Interviewer: The target is the ribonuclease VapC from Actinomycetota: MSAQLVVVDSSVAVKWFVHEGENHVPAALDLLQGHLDGVVTLAAPEHLRLEVLNALRYRKLDDVHLLEAADRLDLVQLQWFAVDGALARSAVALSGKYPLTIYDAVFTALAKRLDCDLVTDDRQFAESGACQVRALG

The starting design is a 64-residue minibinder: SIEELEEKAKEILKELGLENIFDVEAYVADGKRVVQVMPIAYPNEEIKRKAREWRKRVDKLLEQ

The two are predicted to dock like this:
Amino acid sequence: MSAQLVVVDSSVAVKWFVHEGENHVPAALDLLQGHLDGVVTLAAPEHLRLEVLNALRYRKLDDVHLLEAADRLDLVQLQWFAVDGALARSAVALSGKYPLTIYDAVFTALAKRLDCDLVTDDRQFAESGACQVRALG
Amino acid sequence: SIEELEEKAKEILKELGLENIFDVEAYVADGKRVVQVMPIAYPNEEIKRKAREWRKRVDKLLEQ
Repeated sequence: MSAQLVVVDSSVAVKWFVHEGENHVPAALDLLQGHLDGVVTLAAPEHLRLEVLNALRYRKLDDVHLLEAADRLDLVQLQWFAVDGALARSAVALSGKYPLTIYDAVFTALAKRLDCDLVTDDRQFAESGACQVRALG
Repeated sequence: SIEELEEKAKEILKELGLENIFDVEAYVADGKRVVQVMPIAYPNEEIKRKAREWRKRVDKLLEQ
């Protein structure tokens, strides 16, 4: 029996690596711990890897810490989904209907495909109404 | 102290044979003490059972 499935975005995953200036860090860590324990399954599209690293670069992490974060994120073993043609087409449709970039709409499209919540700390997803959103915290 | 909490959490990792699979850091976030593990090797299903036991023991430390 598989654990409950949710999609996470970079606003959640970044909190696993930095906490200065971040809100809801304990809630983000609870999700990570649940995933590592097998109580919940965290899913994400593959481009989340780059979004997390880019956000950490913006936070001024140096190359050594960025490489460590990339390795750690891989070791977490999120349930990864390729951004295939069907997911990309869904993201285009959602981006045309809701105020989301195509990059953001991929998260929404994946949550809809998996029929699960998107867990996020980014209010744009909740305000859009494009999928079921669970606010972090 | 946070340093004592981190060391106790590391000791529990060693007791459960997890020290080569996870590392641990303790800190304060949002006014709460948190103890975070991150993998340093790929976990498997047996490791997940041990991780649940580790978390149970760490939760008791946090209640003190």

How does it sit?

Designer: Two binder strands and a helix lie against a largely helical surface. The strands cover the target's Val25, Pro26, Leu29, Leu75 and Val76, and the helix meets its Gln33 and Asp37. Binder Asp23 forms a salt bridge with the target's Arg72. All structures and binding outcomes here are computed, not measured. Each mutant is compared with the template, the best design so far.

Interviewer: Binder Ala29 rests on the target's Val25 and Pro26, and binder Pro39 on its Leu75 and Val76. Does A29Y/P39F make the binder stickier?

Designer: No, far less sticky in the prediction, with no reliable placement on the target. Two large rings may crowd close-fitting spots, but neither can be blamed alone.

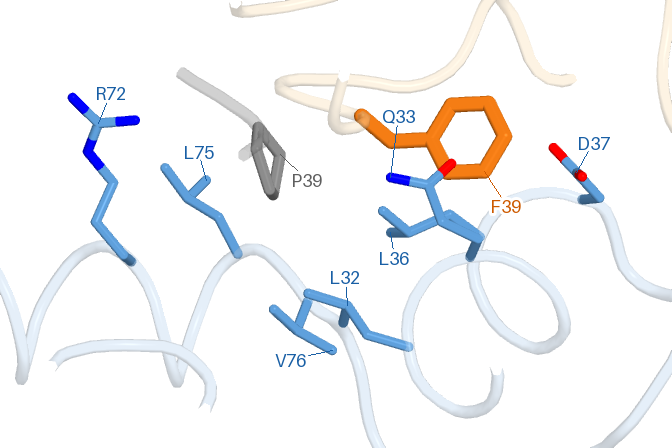
P39F overlaid on the template's pose near the target's Leu36, Leu75 and Val76, with the old side chain gray, the new one orange and target residues blue. Dashes in these pictures mark polar contacts in a single prediction; some don't hold up in repeat predictions, and the text doesn't count them.

Interviewer: Lys48, on the binder's second helix, touches the target's Asp37. Tell me whether K48F leaves binding better or worse.

Designer: Neither; predicted binding looks about equal. Phe48 reaches the target's Leu36 and binder Tyr27 gains its Val25, but binder Phe22 leaves Leu36, and hydrogen bonds to the target's Trp16 and Gln33 disappear. Gains and losses seem to cancel, so the template stays.

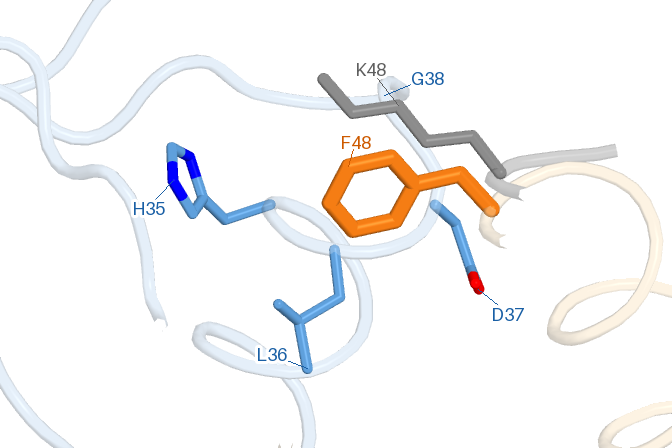
K48F beside the target's Leu36 and Asp37.

Interviewer: Tyr27, on the binder's first strand, leans against the target's His19. Does Y27L make it a weaker binder?

Designer: No, a stronger one by prediction, and it becomes the template. Leu27 keeps the His19 contact, although binder Asp30 loses a hydrogen bond to the target's Val25 backbone. A smaller nonpolar side chain may fit more easily, but the contacts don't explain the gain.

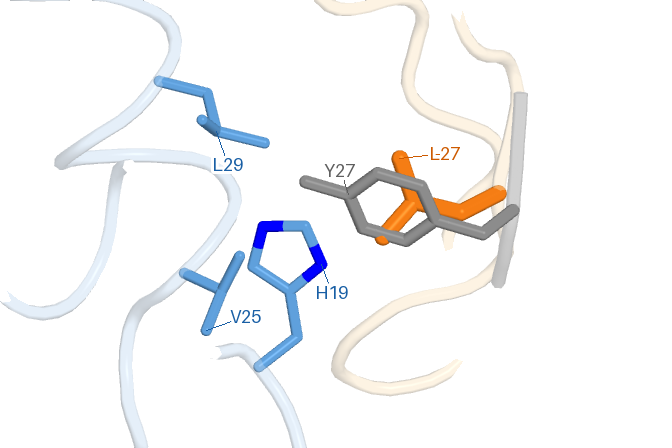
Y27L with the target's His19, Val25 and Leu29.

Interviewer: Binder Ala41 grazes the target's Leu75, while binder Arg55 touches its Gln33 and forms a salt bridge with its Asp30. Is A41G/R55D stickier?

Designer: No, it is predicted to be far less sticky, and its position is uncertain. Aspartate could repel the target's Asp30, and glycine could loosen the binder's loop; either might be responsible.

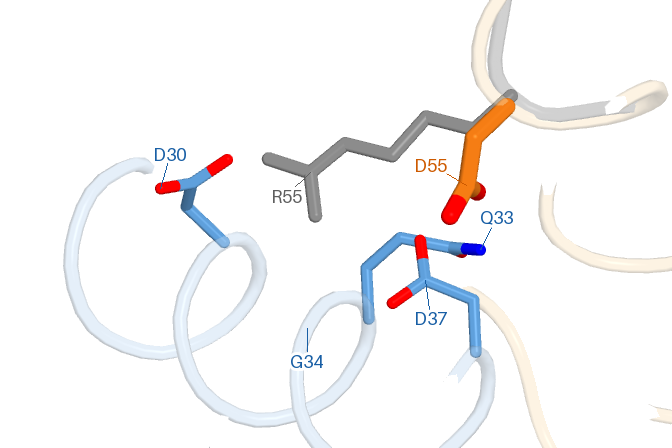
R55D overlaid on the template's pose near the target's Asp30, Gln33 and Asp37.

Interviewer: Binder Gln36 hydrogen-bonds to the target's Trp16 backbone and touches its Leu29. Binder Ala51 meets its Asp37. Does Q36A/A51L bind better or worse?

Designer: Better, as modelled, and both edits carry forward. Ala36 gives up the hydrogen bond but keeps Leu29, while Leu51 adds the target's Leu36 to its Asp37 contact. Extra nonpolar packing is a plausible reason, though the credit belongs to the pair.

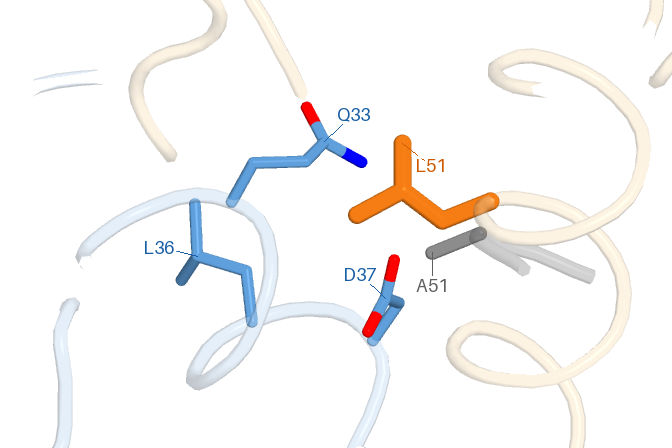
A51L with the target's Gln33, Leu36 and Asp37.

Interviewer: Ile40, in a binder loop, only brushes the target's Arg72 and Leu75. Does I40F weaken binding?

Designer: Yes, the prediction is weaker. Phe40 makes the same glancing contacts, so the ring adds no evident packing, and the reason for the drop is unclear.

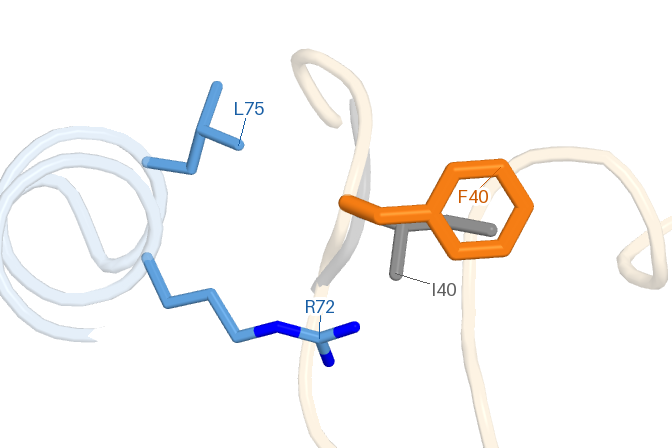
I40F near the target's Arg72 and Leu75.

Interviewer: Met38, on the binder's second strand, lies against the target's Trp16, Phe17, Leu32 and Arg72. Does M38K make it stickier?

Designer: No, it is computed to be about equally sticky, and the template keeps methionine. Lys38 retains only Arg72, while binder Lys48 picks up the target's Gly38. Losing that much nonpolar contact costs surprisingly little, so it may not be essential.

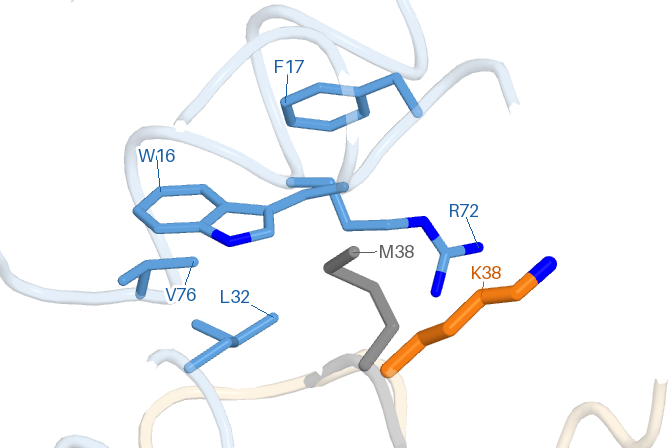
M38K with the target's Trp16, Phe17, Leu32 and Arg72.

Interviewer: Tyr42, in the binder's loop, hydrogen-bonds to the target's Asp74 and rests on its Leu75 and Gln77. Is Y42R better or worse?

Designer: Far worse in the prediction, with no dependable binding arrangement. Arginine could in principle pair with Asp74, but a flexible, charged chain probably cannot replace a flat ring with a well-placed hydroxyl.

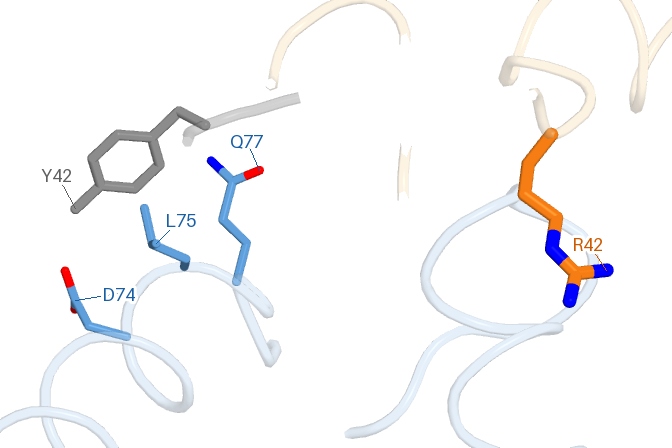
Y42R overlaid on the template's pose near the target's Asp74, Leu75 and Gln77.

Interviewer: Binder Arg55 now touches the target's Gln33. Does R55L give a weaker binder?

Designer: Yes, far weaker by prediction, and the binder no longer docks convincingly. The target's Asp30, Gln33 and Asp37 make this a polar neighborhood, where leucine presumably offers neither a useful charge nor a hydrogen bond.

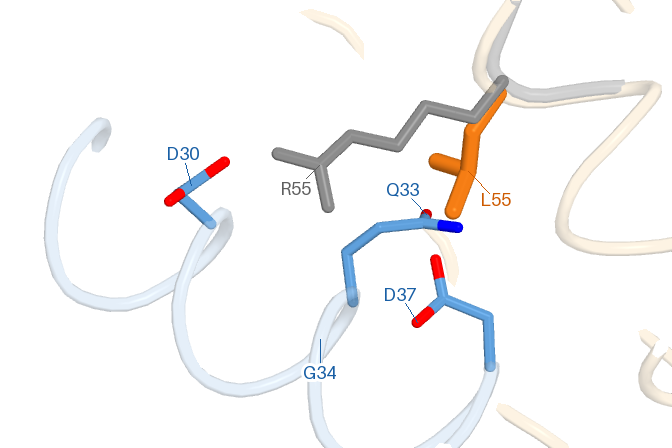
R55L overlaid on the template's pose near the target's Asp30, Gln33 and Asp37.

Interviewer: Val34, on the binder's second strand, sits against the target's Pro26. Is V34M stickier?

Designer: No, it is expected to be much less sticky, and its placement is unreliable. Valine is compact and suits a strand; the longer methionine may lack room.

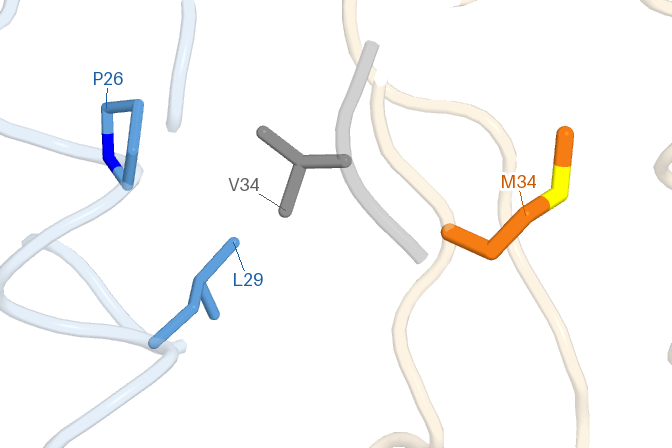
V34M overlaid on the template's pose near the target's Pro26 and Leu29.

Interviewer: Binder Arg52 lies against the target's Asp37 and hydrogen-bonds to its backbone, while binder Arg55 touches the target's Gln33. Tell me whether R52M/R55Q binds better or worse.

Designer: Worse, as computed. Met52 still touches Asp37 but loses the hydrogen bond, while Gln55 keeps Gln33 and forms one with it. Removing two positive charges beside an acidic patch may outweigh that new bond, though the edits' shares are unknown.

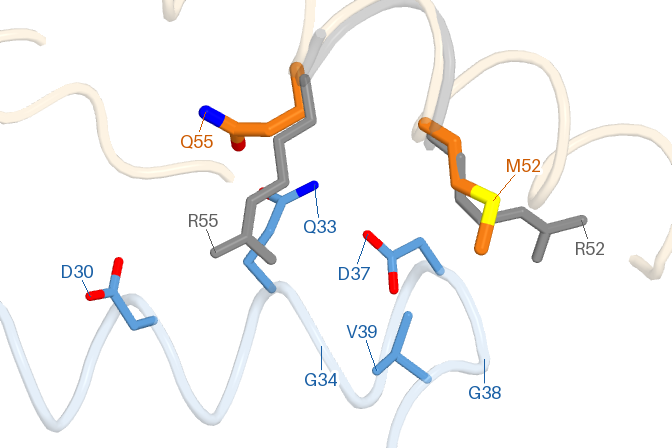
R52M/R55Q with the target's Asp30, Gln33 and Asp37.

Interviewer: Binder Pro39 now nestles among the target's Leu36, Leu75 and Val76. Does P39M weaken binding?

Designer: Yes, it is predicted to be far weaker, with no trustworthy complex. Methionine is nonpolar too, so proline's compact shape or its restraint on the backbone probably matters.

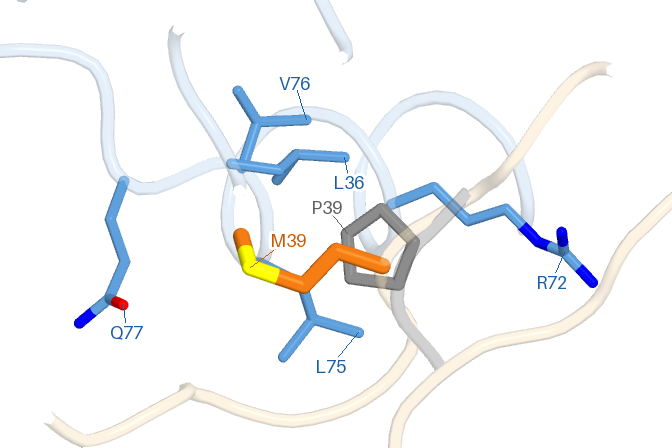
P39M overlaid on the template's pose near the target's Leu36, Leu75 and Val76.

Interviewer: Take binder Arg52 alone, with its hydrogen bond to the target's Asp37 backbone. Does R52D make the binder stickier?

Designer: No, far less sticky in the model. Asp52 loses that bond and puts a negative charge close to Asp37, so repulsion is a likely cause.

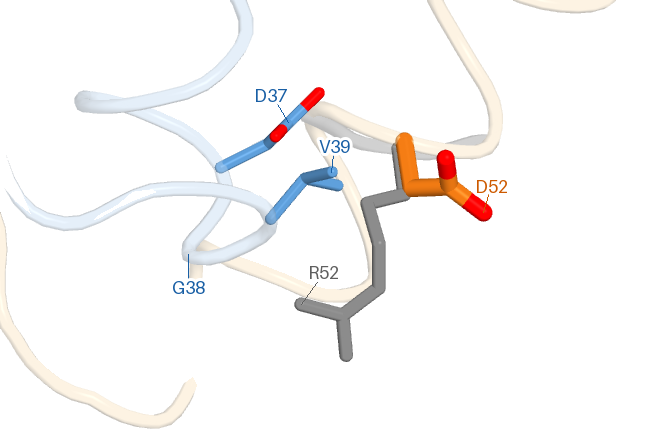
R52D near the target's Asp37, Gly38 and Val39.

Interviewer: And P39Y, replacing the binder proline that meets the target's Leu36, Leu75 and Val76: better or worse?

Designer: Far worse by prediction, without a credible docked position. Tyrosine, like methionine, is larger than proline and frees the backbone, so it may disturb the same close fit.

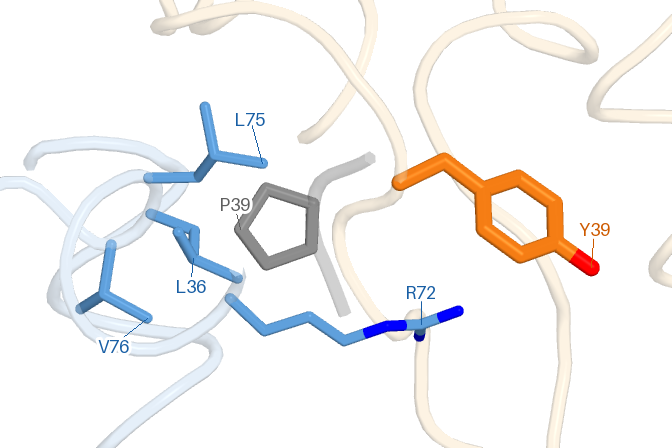
P39Y overlaid on the template's pose near the target's Leu36, Leu75 and Val76.

Interviewer: Binder Pro43 skims the target's Leu75 and Gln77, and binder Arg55 touches its Gln33. Is P43M/R55Q a weaker binder?

Designer: Yes, much weaker as modelled, and where it sits is uncertain. The earlier mutant with Gln55 still docked, which casts some suspicion on Met43, but neither edit appears alone.

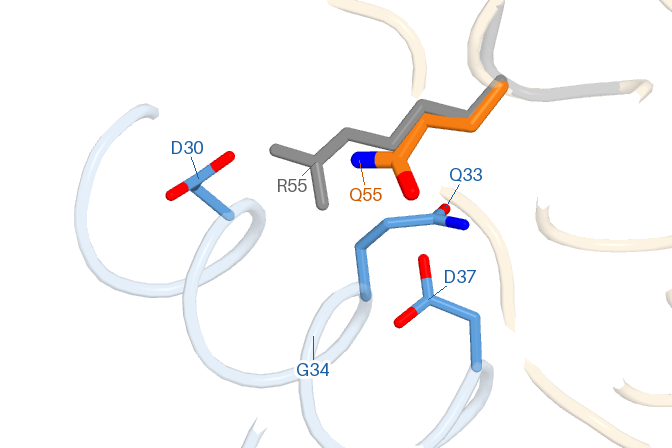
R55Q overlaid on the template's pose near the target's Asp30, Gln33 and Asp37.

Interviewer: Val37, on the binder's second strand, makes only light contact with the target's Leu32, Gln33 and Leu36. Is V37M stickier?

Designer: No, the prediction is far less sticky, with no convincing placement. Light contact need not mean spare room: methionine may crowd the interface or disturb the binder's own packing.

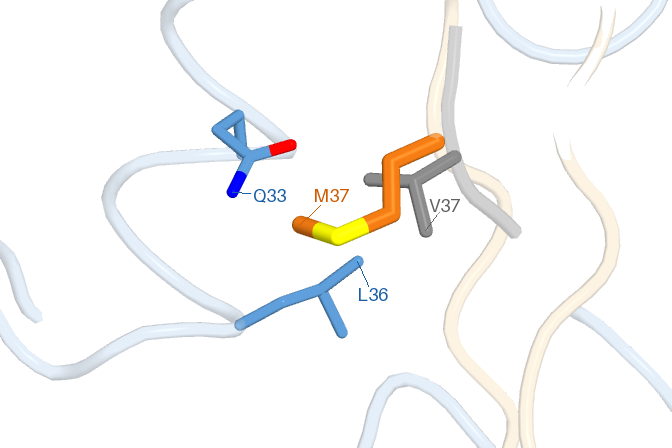
V37M overlaid on the template's pose near the target's Gln33 and Leu36.

Interviewer: What about P43S, at the binder loop residue that skims the target's Leu75 and Gln77? Better or worse?

Designer: Better in the prediction, and it becomes the template. Ser43 just brushes Gln77, so new contacts don't account for the gain. A small, less rigid residue may let the loop around binder Tyr42 settle more comfortably.

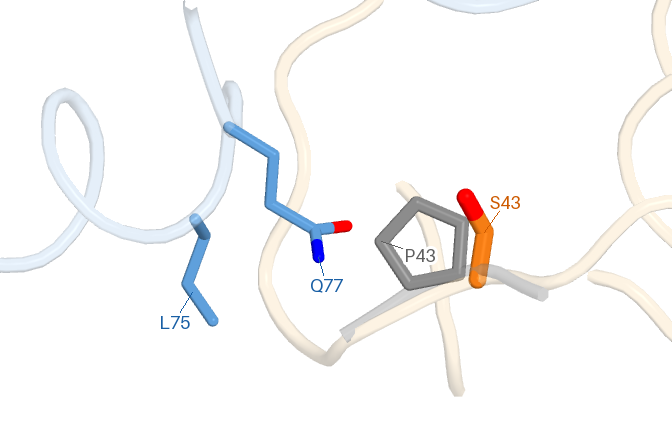
P43S near the target's Leu75 and Gln77.

Interviewer: Glu7, on the binder's first helix, has no consistent contact with the target. Does E7K weaken binding?

Designer: Yes, predicted binding is far weaker, and the binder cannot be placed reliably. Interface contacts offer no explanation; reversing the charge might upset the binder's own fold.

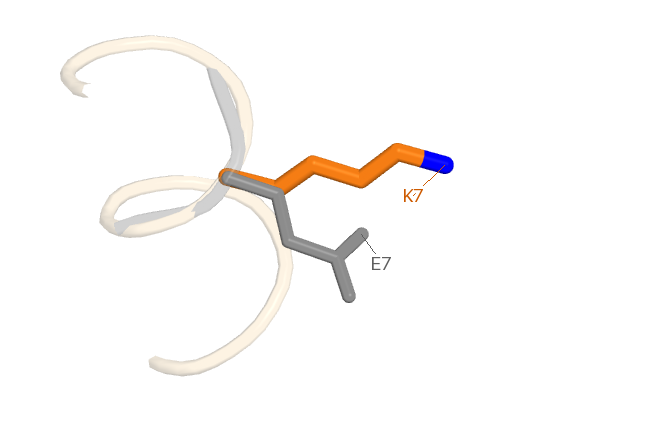
E7K overlaid on the template's pose, with no target residue close enough to draw.

Interviewer: Binder Tyr42 hydrogen-bonds to the target's Asp74 and lies on its Leu75 and Gln77. Does Y42F make the binder stickier?

Designer: No, it is computed to be far less sticky. The binder shifts, Phe42 lands on the target's Leu36, and binder Arg55 loses the target's Gln33. Only a hydroxyl is removed, which suggests that its bond to Asp74 helps hold the whole arrangement.

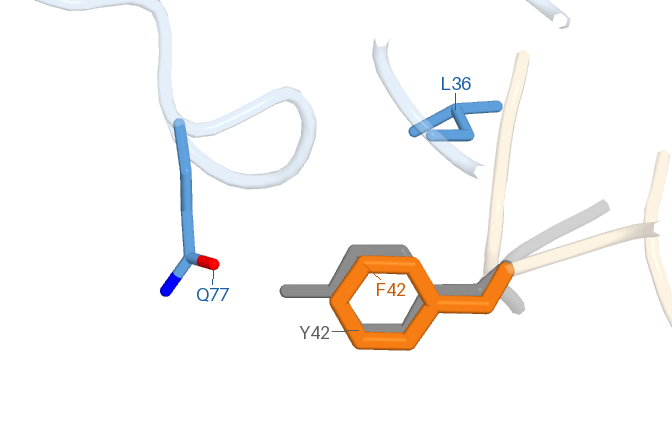
Y42F with the target's Leu36 and Gln77, the old binder laid onto the new pose.

Interviewer: Which design is best overall?

Designer: The one carrying Y27L/Q36A/P43S/A51L, which has a confidently modelled interface and is predicted to bind far better than the start: SIEELEEKAKEILKELGLENIFDVEALVADGKRVVAVMPIAYSNEEIKRKLREWRKRVDKLLEQ

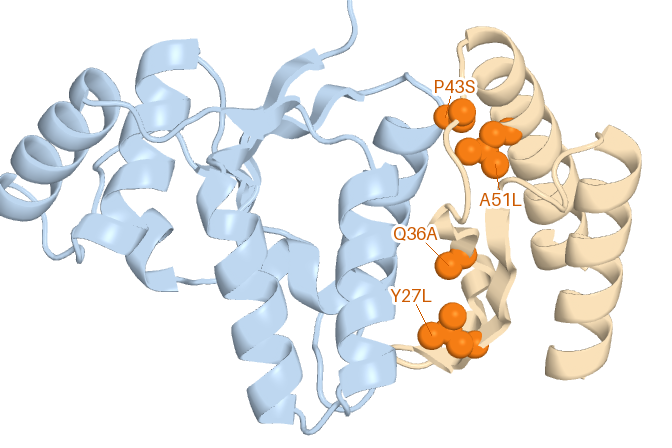
The whole final complex, with the target pale blue, the binder pale orange and the side chains changed from the start as orange spheres.

Interviewer: So what does this target want from a binder?

Designer: The predictions favor compact side chains along the binder's strands: Val34 against the target's Pro26, Val37 near its Leu36, and Pro39 among its Leu36, Leu75 and Val76. They favor binder Leu27 at the target's His19 and, as a pair, binder Ala36 and Leu51 at its Leu29 and Leu36. In the binder's loop, they favor Tyr42, whose hydroxyl reaches the target's Asp74, followed by a small serine. On the binder's helix, Arg52 and Arg55 suit the polar, acidic patch around the target's Gln33 and Asp37.

Binder positions 38 and 48 look more tolerant. The changes to avoid are extra bulk at binder positions 34, 37, 39 and 40, negative charge facing the target's Asp37, leucine in place of binder Arg55, loss of the Tyr42 hydroxyl, and charge reversal at binder Glu7, even though it lies away from the interface.